# Strand edges and side-chain contacts on a lipoyl-binding protein

The surface covered by this 77-residue minibinder consists of two exposed strand edges, the hydrophobic side chains flanking them and a long loop. It belongs to a lipoyl-binding domain-containing protein from Ignavibacteria. The binder's second and third strands pair with those edges through backbone hydrogen bonds, while its helix rests against the target. All structures and binding effects here are computed predictions, not experimental findings.

Target sequence: MNDRKKLNIDYTVYETFLTKKFVNRKMYAPADPKKITAFIPGSIREIYVRKGQKVKEGDPLFILEAMKMRNSVYSPLNGKIKEVHMVSEQKVAKNQLLIEFE

Starting binder: GPPPTIIFINIPIIPKDSKDPGEVIGEINYTVWAKKKLSEKEIDKLALKVIKKARKEIRKQGYKMPPQVKYEAEIIQ

Structure prediction before any mutation:
Amino acid sequence: MNDRKKLNIDYTVYETFLTKKFVNRKMYAPADPKKITAFIPGSIREIYVRKGQKVKEGDPLFILEAMKMRNSVYSPLNGKIKEVHMVSEQKVAKNQLLIEFE
Amino acid sequence: GPPPTIIFINIPIIPKDSKDPGEVIGEINYTVWAKKKLSEKEIDKLALKVIKKARKEIRKQGYKMPPQVKYEAEIIQ
Repeated sequence: MNDRKKLNIDYTVYETFLTKKFVNRKMYAPADPKKITAFIPGSIREIYVRKGQKVKEGDPLFILEAMKMRNSVYSPLNGKIKEVHMVSEQKVAKNQLLIEFE
Repeated sequence: GPPPTIIFINIPIIPKDSKDPGEVIGEINYTVWAKKKLSEKEIDKLALKVIKKARKEIRKQGYKMPPQVKYEAEIIQ
């Protein structure tokens, strides 16, 4: 029985922890936490949510690919999706609005 | 020899109670070795699975991760 939810794939995970000194680096922090924008230009590969969907902090929202790097984006809050302003395979610009929460 | 698919996942970590979202104190890199050539969708599914497990462990250790997580994959011919 092939259960697609289980990914029927043999794999091994290796972990390396790297300590970094603070170098005045800021992670992305949107001005409005209810508006998710593209932090870099790229292409939308997958969208995991739709208008009206309830999500919890840490739920996957979408995948943005830039320069061969994939970025999985997760909900920063518990909330309900008000609008999804993107479609799969769409090219998006930096700061383009992608998801609004109610 | 090397596996047919390797996924590199980079997770910056922040102290759980940090008020400064730019306070990255380290990072955890996961290298995932899959025994077959994966499609783009399979790569994404596997990466999300590993990240989900990592998020739980990171929280248990008193840290948090940013809402964006970078990964890339290499398919070995």

Each round mutates the incumbent, the best design so far, and is judged against it. Target residues are labelled as such, and all others belong to the binder.

## The second strand and the loop before it

Round 1 makes Val24→Ile at a loop position that rests on target Met27. The variant is predicted to preserve affinity, and the starting design remains the incumbent. Isoleucine keeps that contact and also reaches target Arg25, but the extra methyl group apparently buries too little surface to matter.

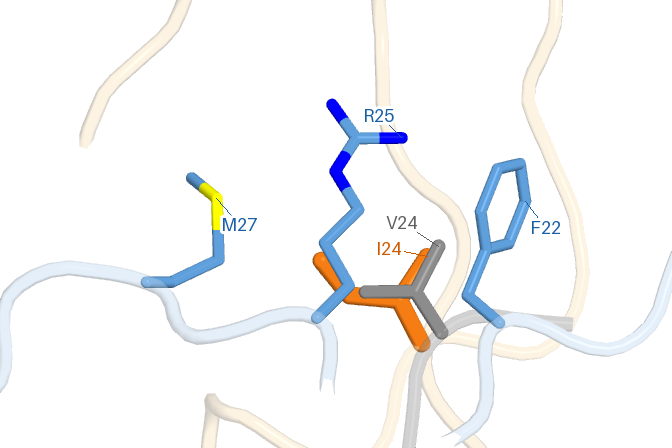
Val24→Ile beside target Phe22, Arg25 and Met27, with the old side chain gray, the new one orange and target residues blue. Throughout, dashed lines are the polar contacts of just the one model drawn; the text follows the consensus of the predictions, so the two can differ.

Round 2 combines Ile28→Val and Trp33→Leu in the second strand. Ile28 touches target Glu15 and Phe17, while Trp33 lies on target Tyr14 and pairs its backbone with target Thr12. The changes seem to do nothing to predicted binding and are not kept. Both smaller residues retain these contacts, suggesting that the extra bulk is dispensable.

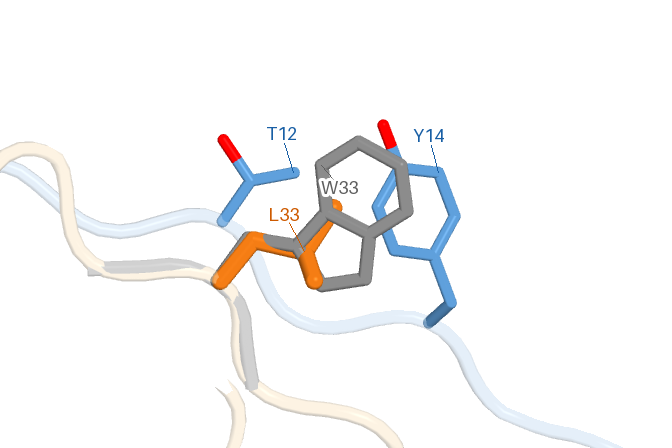
Trp33→Leu beside target Thr12 and Tyr14.

## The helix face

Round 3 pairs Glu40→Ser with Leu48→Phe. Glu40 forms a salt bridge with target Arg70, and Leu48 sits against target Tyr48 and Tyr74. The predicted binding outlook is negative, so the incumbent stands. The variant cannot be placed reliably on the target; the lost charge, the larger ring or both could be responsible.

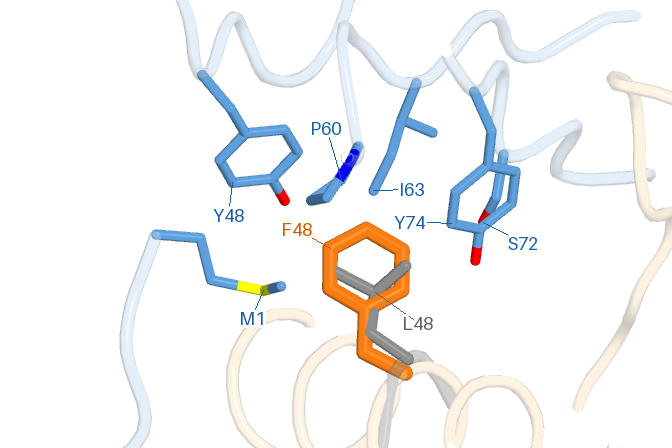
Leu48→Phe among target Tyr48, Pro60, Ile63 and Tyr74.

Round 4 makes Leu46→Tyr, where leucine nestles against target Leu7 and Tyr11. With tyrosine, the binder is expected to bind less avidly, and the mutation is dropped. No dependable arrangement of the complex emerges. A longer, rigid side chain with a polar tip may fit this hydrophobic patch poorly.

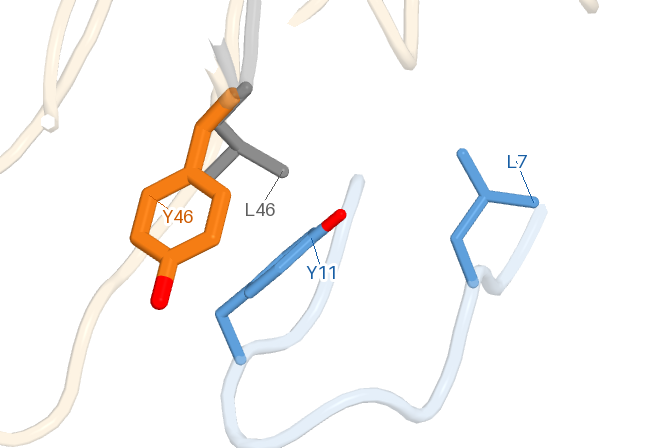
Leu46→Tyr beside target Leu7 and Tyr11.

## The loop and the paired strands

Round 5 makes Asp20→Glu at a loop position that only grazes target Lys26. Modelled in the complex, the variant is seemingly no different as a binder and is set aside. Glutamate finds no lasting partner, as might be expected at the periphery. Ile25 loses its backbone bond to target Lys20 without evident cost.

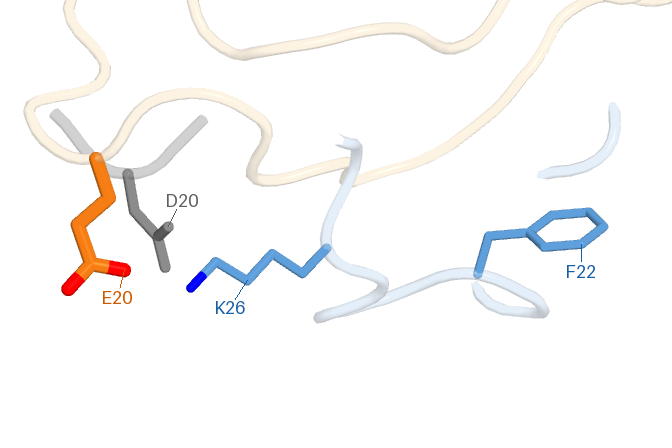
Asp20→Glu near target Phe22 and Lys26.

Round 6 combines Pro21→Ile and Gln68→Arg. Pro21 brushes target Met27 and Ala29, while Gln68, in the third strand, contacts target Phe39 and Val73. The variant is predicted to lower affinity sharply and is discarded. Its placement is uncertain. Losing proline could loosen the loop, and a long, charged arginine could suit those nonpolar neighbours badly, but the effects cannot be separated.

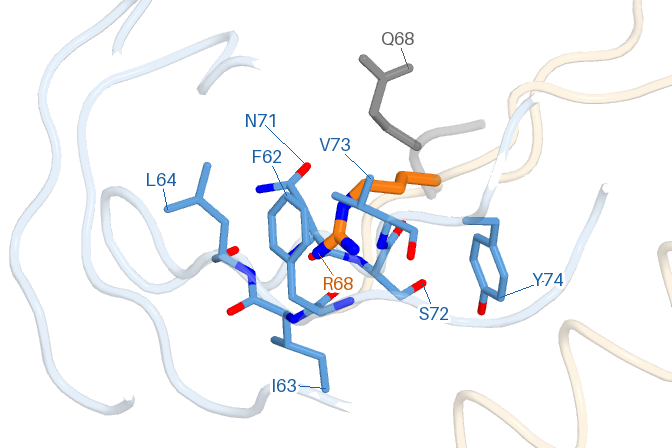
Gln68→Arg, laid onto the earlier design's pose, near target Asn71, Ser72 and Val73.

Round 7 makes Glu72→Asn in the third strand, where glutamate leans on target Met69. The change seems to help predicted binding, and the variant becomes the incumbent. Asparagine touches the same methionine, while Glu27 loses its packing against target Leu18. A shorter, neutral side chain may be easier to bury beside methionine, but the contacts do not explain the gain.

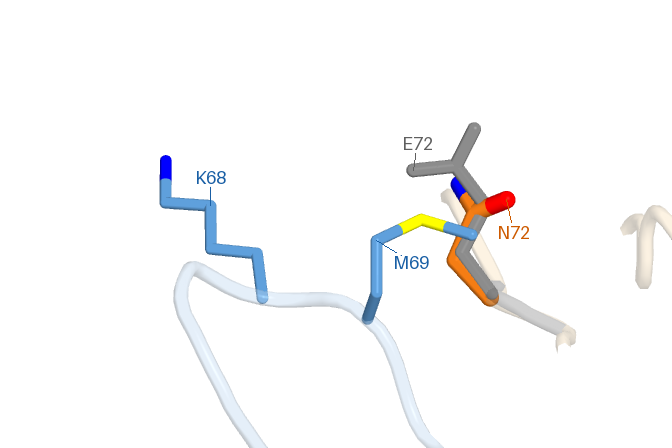
Glu72→Asn beside target Lys68 and Met69.

Round 8 makes Asn29→Leu in the second strand, where the backbone pairs with target Thr16. The computed binding outlook is strongly negative, and asparagine stays. The variant has no trustworthy bound structure. Because leucine can offer the same backbone bonds, the known contact does not account for the loss.

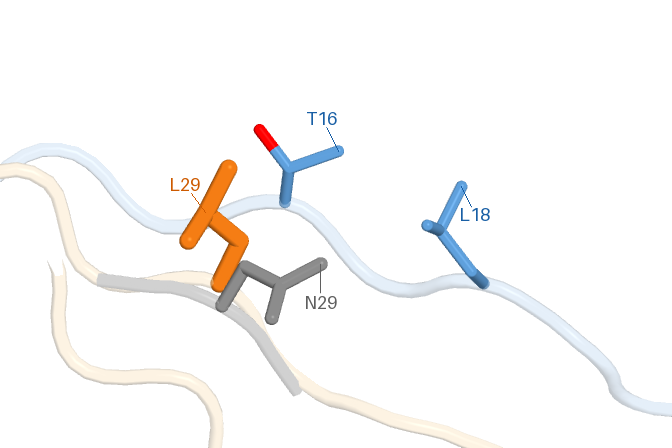
Asn29→Leu, laid onto the earlier design's pose, beside target Thr16 and Leu18.

Round 9 makes Gly22→Tyr in the loop, where glycine only skims target Arg25, Lys26 and Met27. With tyrosine, the binder is predicted to bind more avidly, so Tyr22 joins Asn72 in the incumbent. The new residue lies against target Lys26, Met27 and Ala29. Its broad ring probably covers surface that glycine, lacking a side chain, leaves exposed.

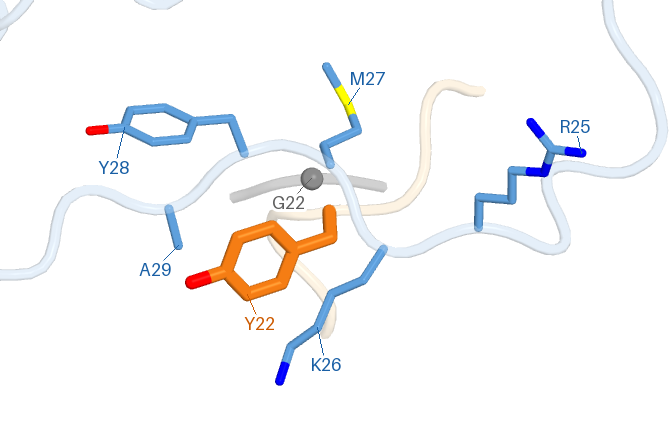
Gly22→Tyr along target Lys26, Met27, Tyr28 and Ala29.

## Side chains along the strand edges

Round 10 pairs Asp44→Glu in the helix with Val69→Ile in the third strand. Asp44 touches target Ile63 and forms a salt bridge with target Arg70, close to the like charge of target Glu46. Val69 bonds through its backbone to target Ser72 and contacts target Tyr74. The modelled variant is seemingly a much weaker binder and is rejected. Its position is unresolved; either added carbon might crowd a snug site.

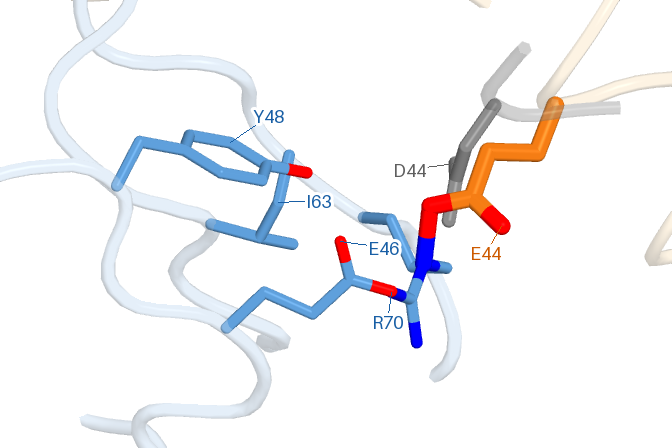
Asp44→Glu among target Glu46, Tyr48, Ile63 and Arg70.

Round 11 makes Gln68→Trp. In this incumbent, glutamine touches target Phe39 and hydrogen-bonds to target Asn71. The variant is predicted to be strongly affinity-lowering and is not kept. It yields no reliable complex, plausibly because the large, rigid indole cannot fit beside the paired strands.

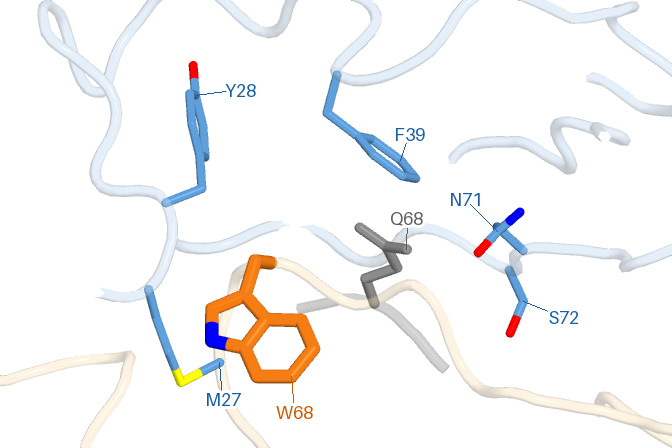
Gln68→Trp, laid onto the earlier design's pose, near target Met27, Phe39 and Asn71.

Round 12 makes Val69→Thr, changing the residue that pairs with target Ser72 and presses on target Tyr74. The change seems to hurt predicted binding badly, so valine remains. No bound arrangement is clear enough to inspect. Threonine has nearly valine's shape but swaps a methyl for a hydroxyl, which suggests that this site needs a nonpolar group.

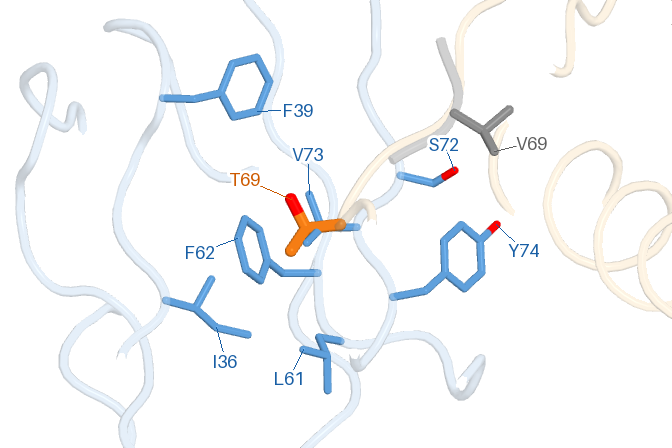
Val69→Thr, laid onto the earlier design's pose, near target Ser72, Val73 and Tyr74.

Round 13 makes Tyr30→Trp in the second strand, where tyrosine covers target Val13 and Glu15. The predicted binding outlook is neutral, and the incumbent holds. The binder nevertheless shifts: tryptophan meets target Leu7 and Leu18 and hydrogen-bonds to target Thr16. Glu27 switches its backbone pairing from target Leu18 to target Lys21, and Ile25 pairs with target Val23, while Ile13 and Ile28 lose contacts. Gains and losses may cancel.

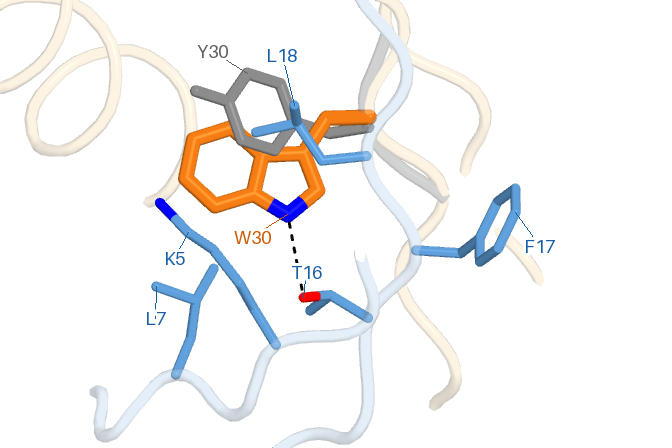
Tyr30→Trp near target Leu7, Thr16 and Leu18, with the old binder laid onto the new pose.

## The third strand and neighbouring helix

Round 14 combines Glu40→Tyr and Lys70→Gln. Glu40 makes the salt bridge to target Arg70, and Lys70 lies along target Met69. With both mutations, the binder is expected to bind more avidly, and the pair enters the incumbent. Tyr40 rests against target Arg70, while Gln70 keeps the methionine contact and adds a hydrogen bond to target Asn71. Elsewhere, Glu23 gains a bond to target Asn24, and Ile13, Tyr22 and Glu27 give up contacts. The glutamine's new bond may contribute, but neither mutation can take sole credit.

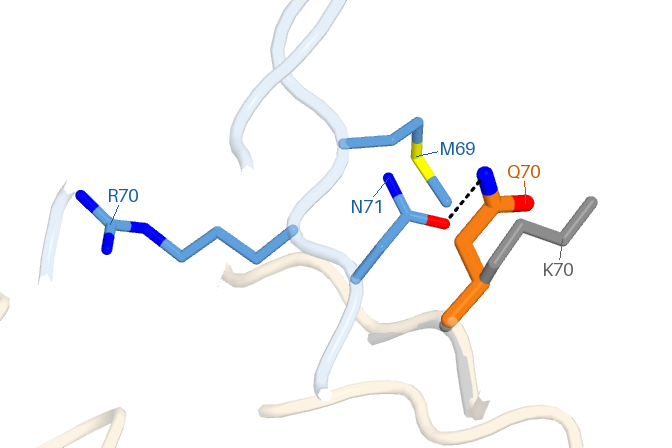
Lys70→Gln beside target Met69, Arg70 and Asn71.

Round 15 makes Gln68→His, with glutamine now lying against target Met27 and Phe39. Modelled in the complex, the variant is seemingly a far weaker binder and is dropped. Histidine contacts target Phe39 and Val73, and Ile51 reaches target Tyr74, but Glu23 releases target Asn24 and Val24 loses its backbone bond to target Arg25. A rigid ring here may disturb the loop's fit.

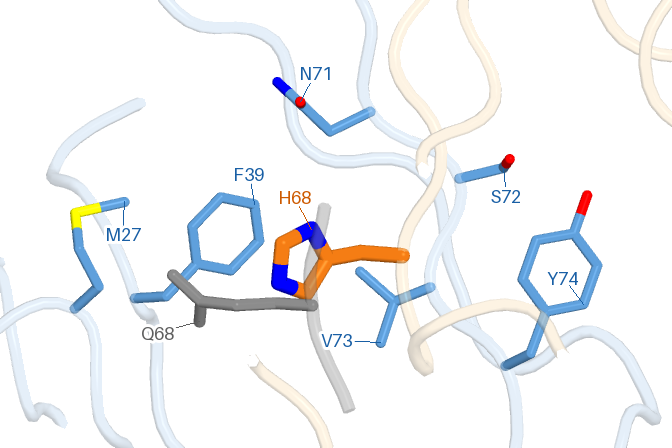
Gln68→His among target Met27, Phe39, Asn71 and Val73.

Round 16 makes Gln68→Leu, starting from the same contacts with target Met27 and Phe39. The variant is predicted to be affinity-preserving, and glutamine stays. Leucine touches target Phe39 and Asn71. Arg59 gains a salt bridge to target Glu57, while hydrogen bonds from Glu23 to target Asn24 and from Tyr63 to target Lys20 disappear. Moderate size and the absence of a ring seem to matter more here than polarity.

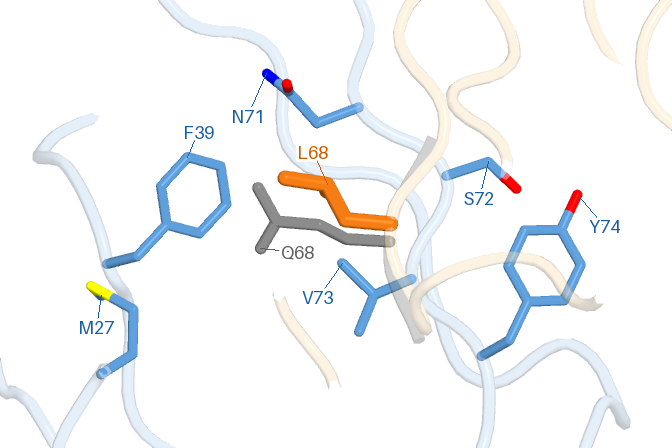
Gln68→Leu among target Met27, Phe39, Asn71 and Val73.

Round 17 makes Tyr40→Asp, replacing the ring that rests on target Arg70. The change seems to leave predicted binding as it is, and tyrosine is retained. Aspartate scarcely reaches the arginine, so the ring's contact appears dispensable. This hints that Gln70 matters more in round 14, without proving it.

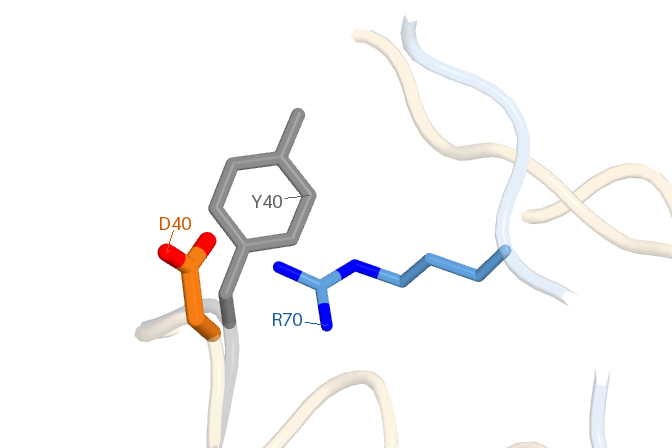
Tyr40→Asp beside target Arg70.

Round 18 pairs Lys41→Arg with Leu48→Phe in the helix. Lys41 makes only glancing contact with target Glu46, and Leu48 touches target Tyr48. The computed binding outlook is negative, and neither mutation is kept. Arg41 remains marginal, while Phe48 lies against target Pro60 and Tyr74 instead. Gln68 gains a bond to target Tyr28, but Val69 loses one to target Ser72, as does Glu23 to target Asn24. Phenylalanine, also present in round 3, is the likelier cause, though it is not tested alone.

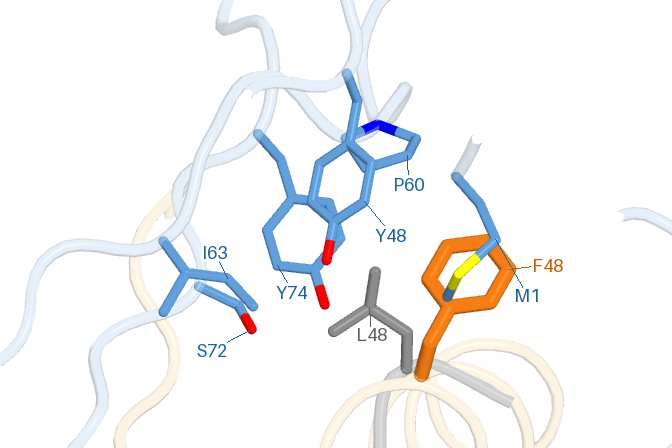
Leu48→Phe among target Tyr48, Pro60, Ser72 and Tyr74.

Round 19 makes Gln70→Leu, where glutamine touches target Met69 and hydrogen-bonds to target Asn71. With leucine, the binder is predicted to bind less avidly, so glutamine remains. Leucine touches both residues but cannot make that side-chain bond. Glu27 and Ile28 gain contacts, and Glu23 and Tyr63 lose hydrogen bonds. Those bonds also vanish without net penalty in round 16, making the missing amide the more plausible explanation.

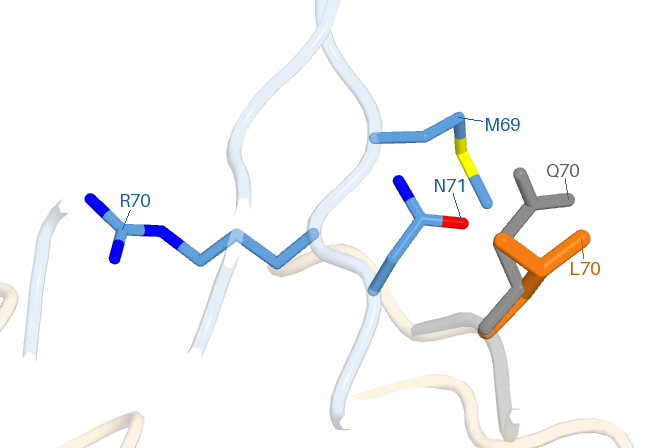
Gln70→Leu beside target Met69, Arg70 and Asn71.

## The whole interface

The best design in the series is the incumbent from round 14, carrying Gly22→Tyr, Glu40→Tyr, Lys70→Gln and Glu72→Asn. Its predicted binding is far better than the starting design's, and its interface is modelled with confidence.

Final binder: GPPPTIIFINIPIIPKDSKDPYEVIGEINYTVWAKKKLSYKEIDKLALKVIKKARKEIRKQGYKMPPQVQYNAEIIQ

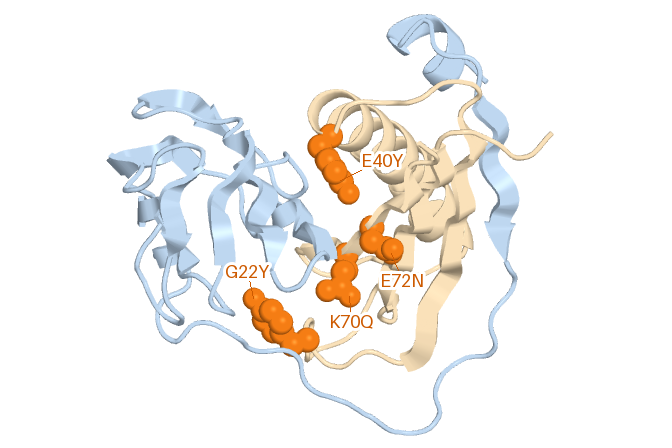
The final complex, with the target pale blue, the binder pale orange and side chains that differ from the start as orange spheres.

The predictions favor a binder that pairs with both target edges: residues 29 to 35 along target Asp10 to Thr16, and residues 67 to 71 along target Arg70 to Tyr74. Along the third strand, they favor a medium-sized side chain without a ring at 68, nonpolar valine at 69, an amide at 70 that can bond to target Asn71, and neutral asparagine over glutamate at 72. In the loop, they favor tyrosine over glycine at 22, covering target Met27 to Pro30.

The modelled results also support keeping Asn29 and Leu46 and, on the weaker evidence of paired mutations, Asp44 and Leu48. Positions 20, 24, 28, 30, 33 and 40 each accept an alternative with little predicted effect. The changes to avoid are rings at 68, a polar group at 69, leucine at 29 or 70, tyrosine at 46 and, less certainly, arginine at 68 and phenylalanine at 48.